The starting design is a 93-residue helical minibinder that lays its second and third helices against an acidic face of a Rieske 2Fe-2S domain-containing protein from Actinomycetota.

Target sequence: MAQKHASVDASADVKWVAATTLDELWEGEILDVEVEGEPVLLAHLPGGELHAYQGICPHQEILLADGDWNEDRGVLLCAGHNWEFDLRKGAGINPTGCLYRYPVRAEGDSVQVGIPQDGGRHYNRWPAT

Starting binder sequence: SNFVEELLKEAEELAEKYPDEFGGKKLKKYLDKYKEIKEKYDEVEAKADEGDEELEIELIMLENQLYATEMNIYRIVKKIKKKLAAAAASASN

From helix 2, the binder's K25, K26, K29 and K33 form salt bridges with the target's E24, E29, D32 and D66. Along helix 3, binder M61, Q65 and A68 rest against target Q60, A79 and G67–D68, respectively, and binder N72 hydrogen-bonds to the backbone of target G67. Farther along, the binder's R75 and K79 pair with target glutamates, while its K79 and K83 lie against target W26. All structures and binding changes described here are computational predictions, not experimental observations. Each variant is built on, and compared with, the best design so far, called the incumbent.

The first variant, R75M, ranks worse than the starting design. The binder's arginine forms a salt bridge with target E29 and lies against target W69, whereas methionine holds on to neither. Helix 2 also rearranges its contacts, with binder K25 losing target E24 and binder K26 picking up that residue's backbone. In this pose the arginine's interactions probably help anchor the binder, and R75 stays.

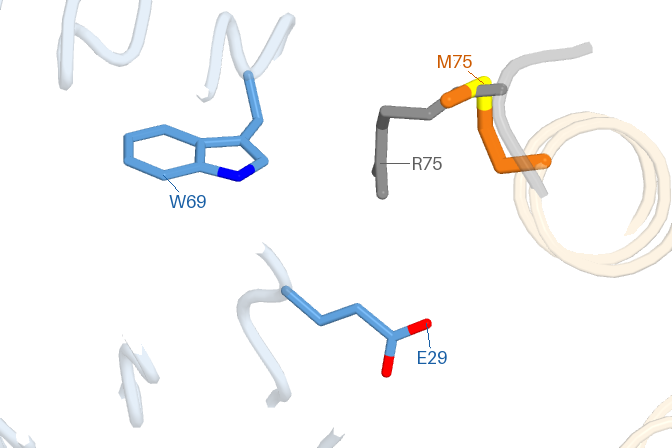
R75M beside target E29 and W69, with the old side chain in gray, the new one in orange and target residues in blue. In every panel, a dashed line is a polar contact in that particular model; a bond that most other predictions lack is treated as absent in the text.

E39A leaves the ranking essentially unchanged. Neither glutamate nor alanine at this helix 2 position keeps in touch with the target, and removing the charge brings no apparent benefit. The mutation is not kept.

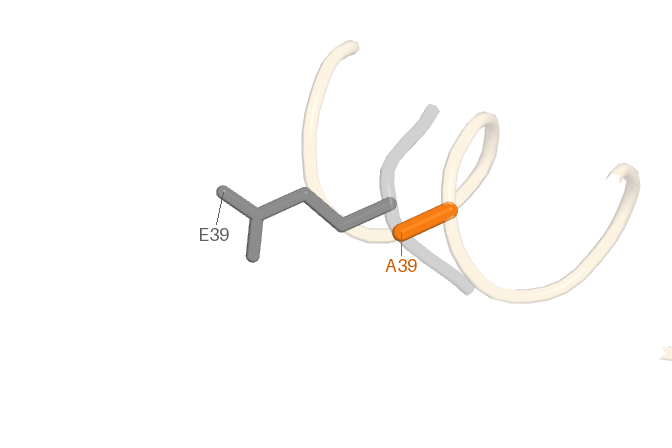
E39A on the binder, with no target residue near enough to be drawn.

With N72K, the design is predicted to bind better. The asparagine's hydrogen bond to the backbone of target G67 gives way to one between the lysine and the backbone of target I30, and the pose shifts. Binder I76 now meets target W26, and binder K26 and K29 engage target E24, while helix 2 gives up earlier contacts, including those with target I30 and L31. A long, positive side chain plausibly suits a backbone carbonyl in such acidic surroundings, though the gain may belong to the new pose as a whole. This variant becomes the incumbent.

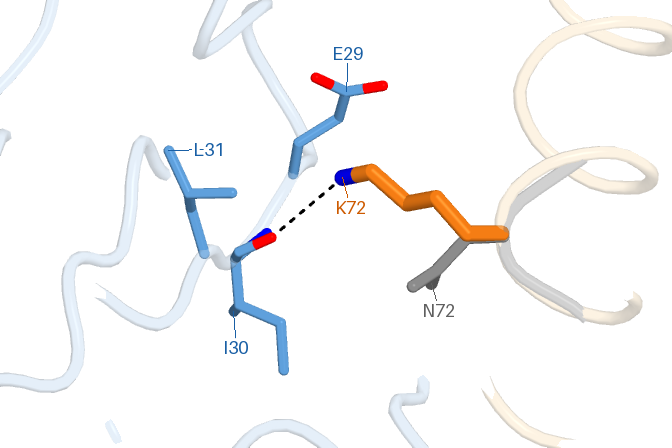
N72K near target E29, I30 and L31, with the old binder laid onto the new pose.

The predicted effect of K79R is negative. The binder's lysine lies against target W26 and E29 and forms a salt bridge with target E71. Arginine keeps W26 and E71, but trades the E29 contact for a hydrogen bond to the backbone of target E27. That looks like a fair exchange, so the contacts do not readily explain the decline. The incumbent retains K79.

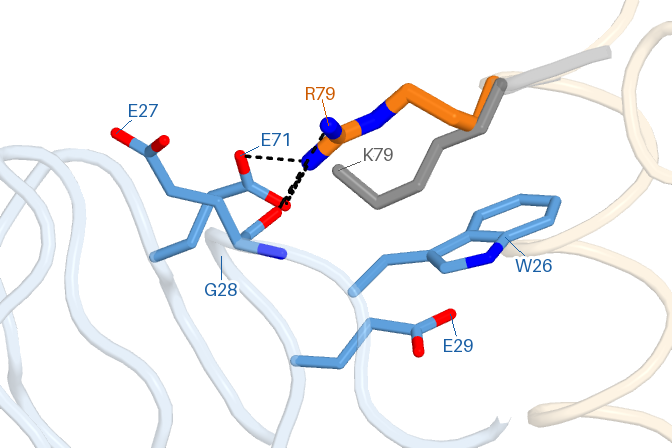
K79R among target W26, E27, G28, E29 and E71.

The triple mutation F22K/T69V/K83R is computed to be unfavorable and is dropped. Binder position 22, in a loop, only grazes target W26 with either side chain, position 69 stays out of contact, and arginine at 83 rests on W26 as lysine does. With so little changing at the interface, the cause is unclear, and no single mutation can be blamed.

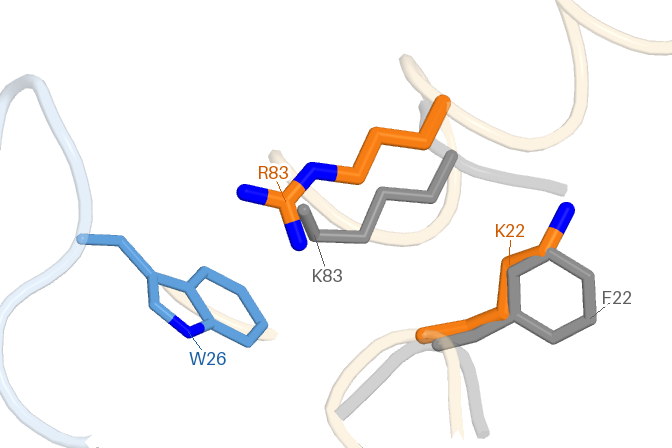
F22K and K83R shown with target W26.

R75L ranks about level with the incumbent. Since the pose shifted, binder R75 has been paired with target D68 instead of E29 and W69, and leucine gives up that salt bridge without finding another partner. Set beside R75M, this suggests that the arginine's value depends on the pose, although the two replacements also differ. R75 remains in place.

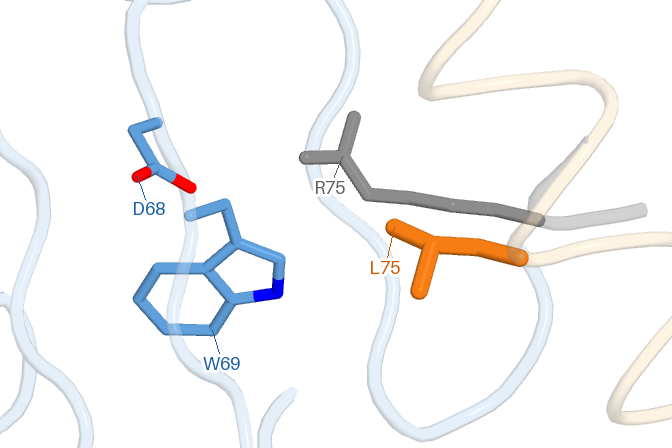
R75L next to target D68 and W69.

I76R is predicted to bind far worse. The binder's isoleucine sits against the indole ring of target W26, and with arginine there the complex can no longer be placed with confidence. The nearby target acids might seem to invite a positive charge, but the likelier reading is that this spot needs a compact, nonpolar side chain. Isoleucine is retained.

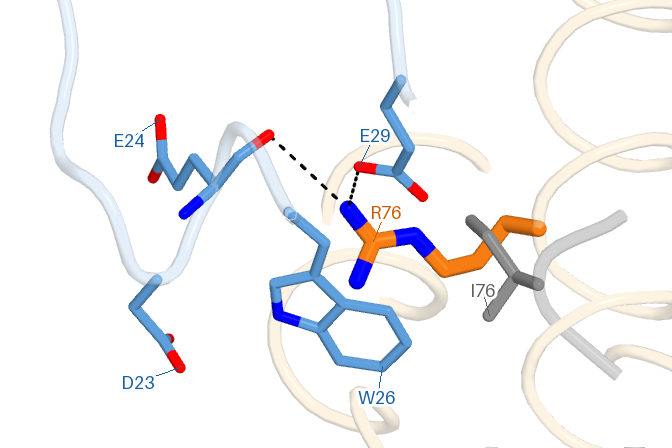
I76R with target D23, E24, W26 and E29.

Q65I ranks better. In the incumbent's pose the binder's glutamine has no lasting partner, whereas isoleucine fits against target D66 and A79. Around it, binder N64 gains a hydrogen bond to the backbone of target A79, binder K33 pairs with target D66, and binder K26 settles against target E29. The salt bridge from binder K29 to target E24 is lost, as is the contact between binder K79 and target E29. A branched hydrophobic side chain probably seats this part of the helix more firmly, and I65 joins K72 in the incumbent.

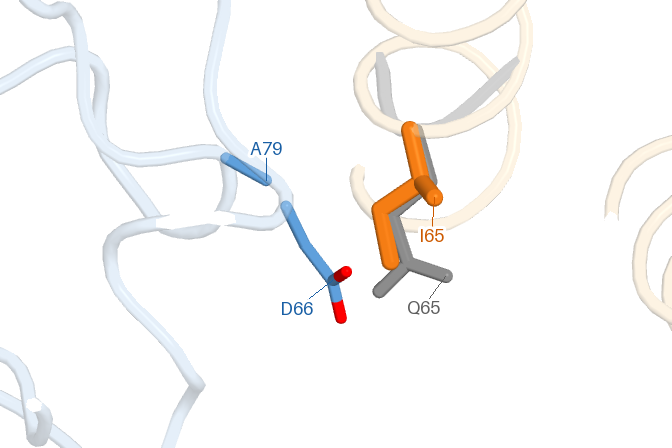
Q65I beside target D66 and A79, with the old binder superposed on the new pose.

For I76V, the predicted effect is neutral. The binder's isoleucine by now only brushes target W26 and E29, and valine nestles against W26. Elsewhere, binder K29 regains target E24 and binder K72 bonds to the backbone of target A65, while binder A68 loses target D68. The tolerance of valine fits a preference for compact hydrophobic residues here, but it offers no advantage and is not adopted.

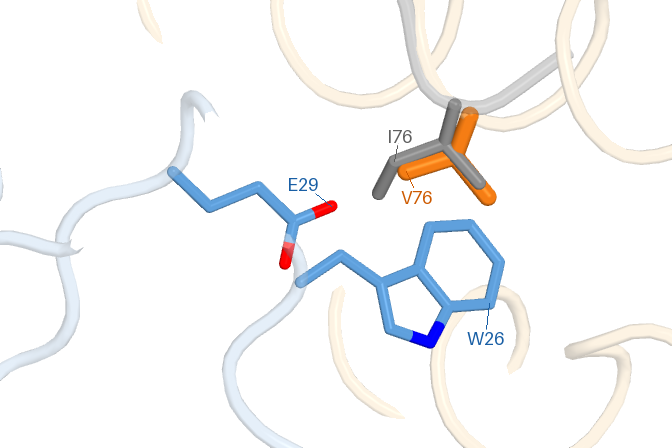
I76V alongside target W26 and E29.

A68H is computed to be strongly unfavorable. Histidine keeps the alanine's contacts with target G67 and D68 and even adds a hydrogen bond to the backbone of target D66. However, binder K26 lifts away from target E29, and binder K79 loses its salt bridge with target E71. The helix passes close to the target backbone here, so the ring may wedge the two surfaces apart. Alanine stays.

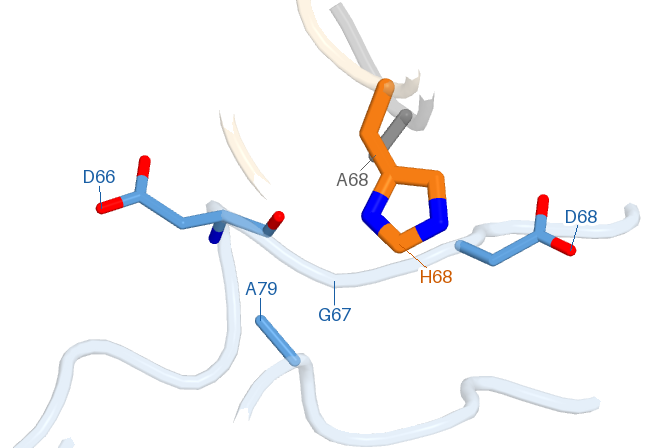
A68H with target D66, G67, D68 and A79.

F22Y/I65M/K83L ranks far below the incumbent. Tyrosine at binder position 22 skims target W26 much as phenylalanine does. Methionine at 65 still touches target D66 but lets go of target A79, and leucine at 83 loses the lysine's contact with W26. Either loss could matter, and their shares cannot be separated. None of these mutations is carried forward.

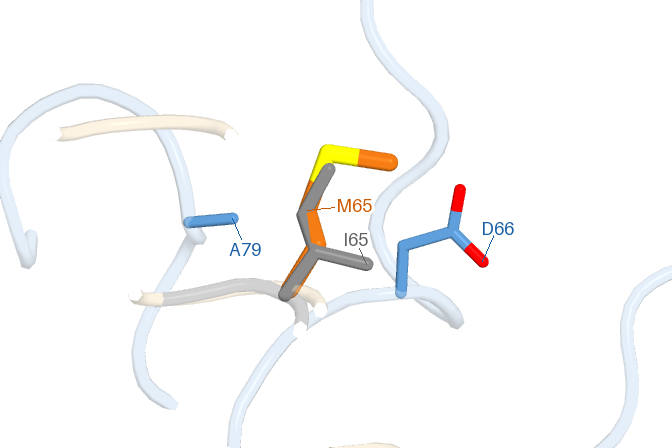
I65M next to target D66 and A79.

The variant K26I/K29Y/K79I is predicted to bind much worse. Binder K26 bonds to the backbone of target E24, lies against target W26 and E29, and forms a salt bridge with the latter, whereas isoleucine merely touches target E24 and L31. Binder K79 loses its polar links to target E27 and E71, with isoleucine keeping only W26. Tyrosine at binder position 29, where lysine is barely engaged, hydrogen-bonds to target D32, and binder Y30 and K33 also reach that aspartate. These gains apparently cannot offset stripping three positive charges from a surface facing so many acids. The incumbent stands.

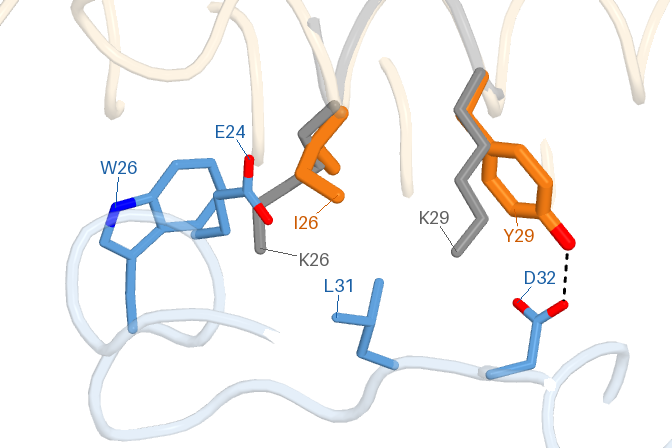
K26I and K29Y near target E24, W26, L31 and D32, with the old binder laid onto the new pose.

K79M makes no appreciable difference to predicted binding. Methionine preserves the contact with target W26 while giving up the hydrogen bond to the backbone of target E27 and the salt bridge with target E71. Binder M61 gains target A79, and binder K26 and A68 shed some packing. The charge at binder position 79 therefore seems dispensable on its own, at least with a long side chain still covering the tryptophan. The lysine is kept.

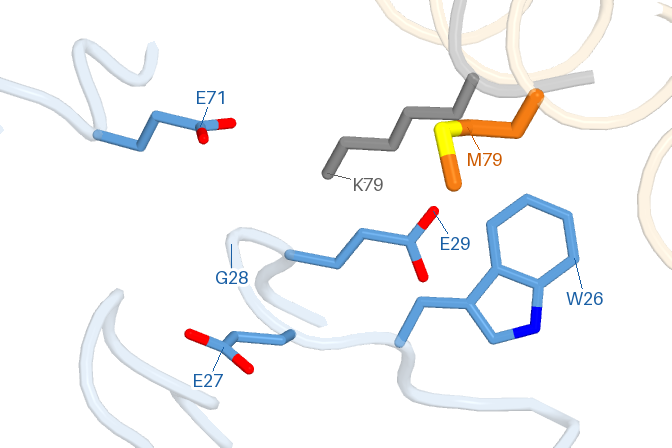
K79M among target W26, E27, G28, E29 and E71.

L84I is computed to be neutral as well. Neither isomer at this helix 3 position makes a lasting contact with the target. The salt bridge between binder K29 and target E24 reappears without improving the ranking, and the incumbent is unchanged.

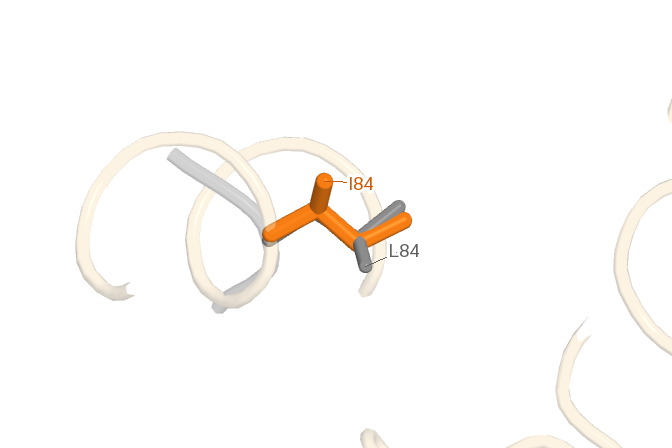
L84I on the binder, with no target residue close enough to show.

A68E/K72E/K79E has a large negative predicted effect. The original binder residues touch target G67 and D68, the backbone of target I30, and target W26, E27 and E71, respectively. With glutamates in their place, no reliable docking arrangement emerges. Repulsion from the acidic target is the natural inference, perhaps compounded by crowding at binder position 68, and the variant is discarded.

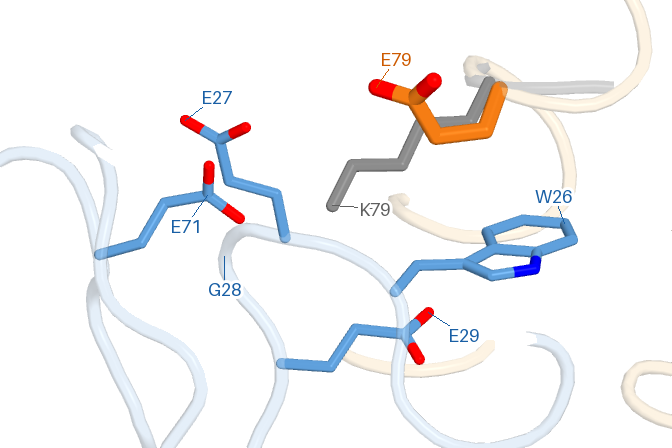
K79E with target W26, E27, G28, E29 and E71, the variant laid onto the earlier design's pose.

N64Y/K79E/K83H ranks worse. Tyrosine at binder position 64 spreads over target G67, D68 and A79 but forfeits the asparagine's hydrogen bond to the A79 backbone. Binder A68 loses G67 and D68, perhaps displaced by the ring. Glutamate at 79 retains only target W26, and histidine at 83 falls away from it, although binder F22 moves in. The lost polar bonds and added negative charge are all plausible causes, and the set is not kept.

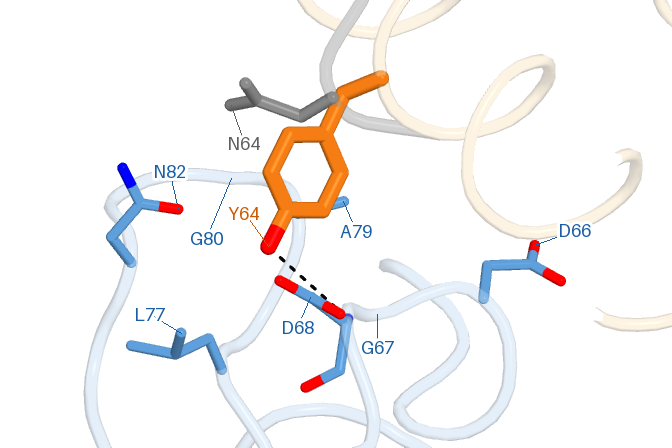
N64Y with target D66, G67, D68, L77, A79, G80 and N82.

With E36S, predicted binding stays about the same. This helix 2 position has no persistent target partner as either glutamate or serine. As with E39A, removing an acid outside the contact surface accomplishes little, so E36 remains.

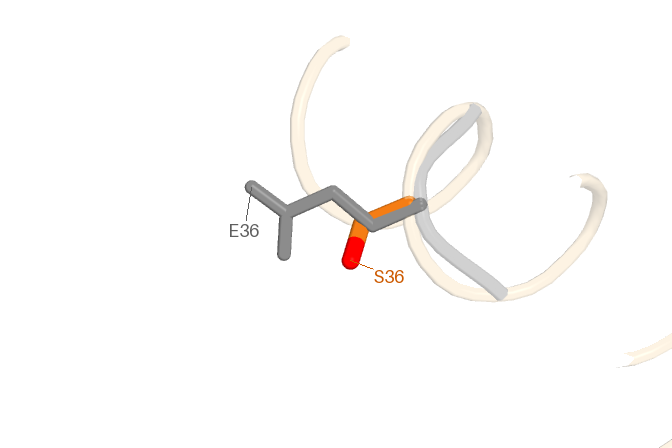
E36S on the binder, with no target residue within drawing range.

I37V/K79R/L84I is computed to be favorable and becomes the incumbent. Binder positions 37 and 84 stay clear of the target. Arginine at 79 keeps the lysine's contact with target W26 and its hydrogen bond to the backbone of target E27, but loses the salt bridge with target E71, and binder A68 loses target D68. These contacts do not account for the gain. K79R alone ranked worse in an earlier background, L84I alone was neutral, and I37V is untested by itself, so the credit goes to the combination, possibly through a subtle change in how the helices fit together.

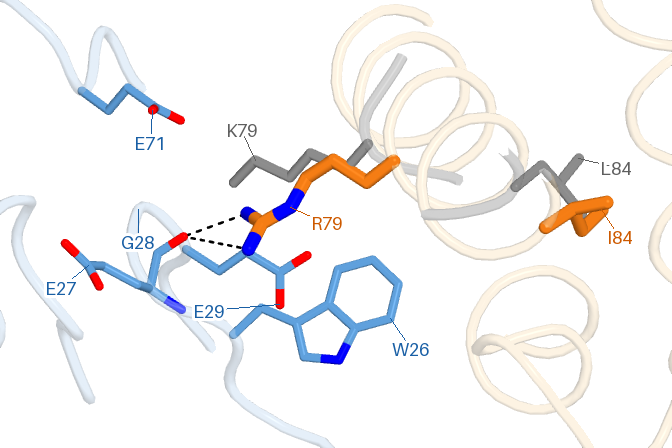
K79R and L84I, shown with target W26, E27, G28, E29 and E71.

That variant is the best of the run. It carries I37V/Q65I/N72K/K79R/L84I, ranks far better than the starting design, and has a confidently predicted interface.

Final binder sequence: SNFVEELLKEAEELAEKYPDEFGGKKLKKYLDKYKEVKEKYDEVEAKADEGDEELEIELIMLENILYATEMKIYRIVKRIKKKIAAAAASASN

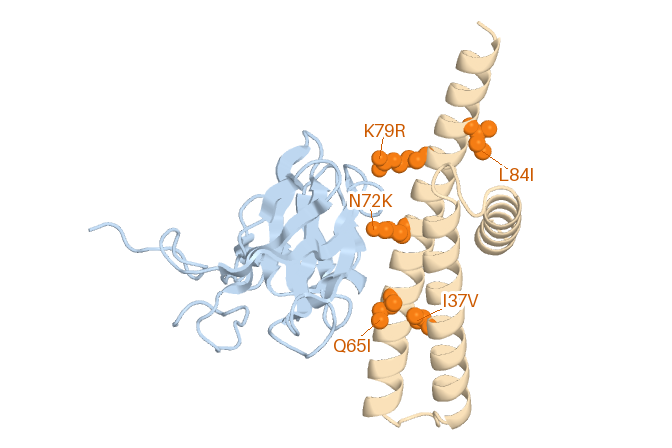
The final complex, with the target in pale blue, the binder in pale orange and the side chains that differ from the start as orange spheres.

For this target, the predictions favor a positively charged binder face with well-fitted packing at both ends of the helix 3 contact. At one end, target W26 is covered by a compact hydrophobic residue at binder position 76, isoleucine or valine, and by long side chains at 79 and 83. Position 79 tolerates methionine, and arginine's merit there depends on context. At the other end, binder I65 fits against target D66 and A79, with N64 bonding to the A79 backbone, M61 touching target I62 and Y67 lying against target D68. In between, the predictions favor a small residue at binder position 68, over target G67, and a lysine at 72 that reaches the backbone of target I30. From helix 2, binder K26 and K33 supply salt bridges to target E29 and D66.

The changes to avoid are bulk at binder position 68, arginine at 76 and, judging from combined mutations, replacing several interface lysines with acidic or hydrophobic residues. An extra hydrogen bond or salt bridge does not by itself improve predicted binding, and the clearest single gains, N72K and Q65I, each come with a resettling of the surrounding interface.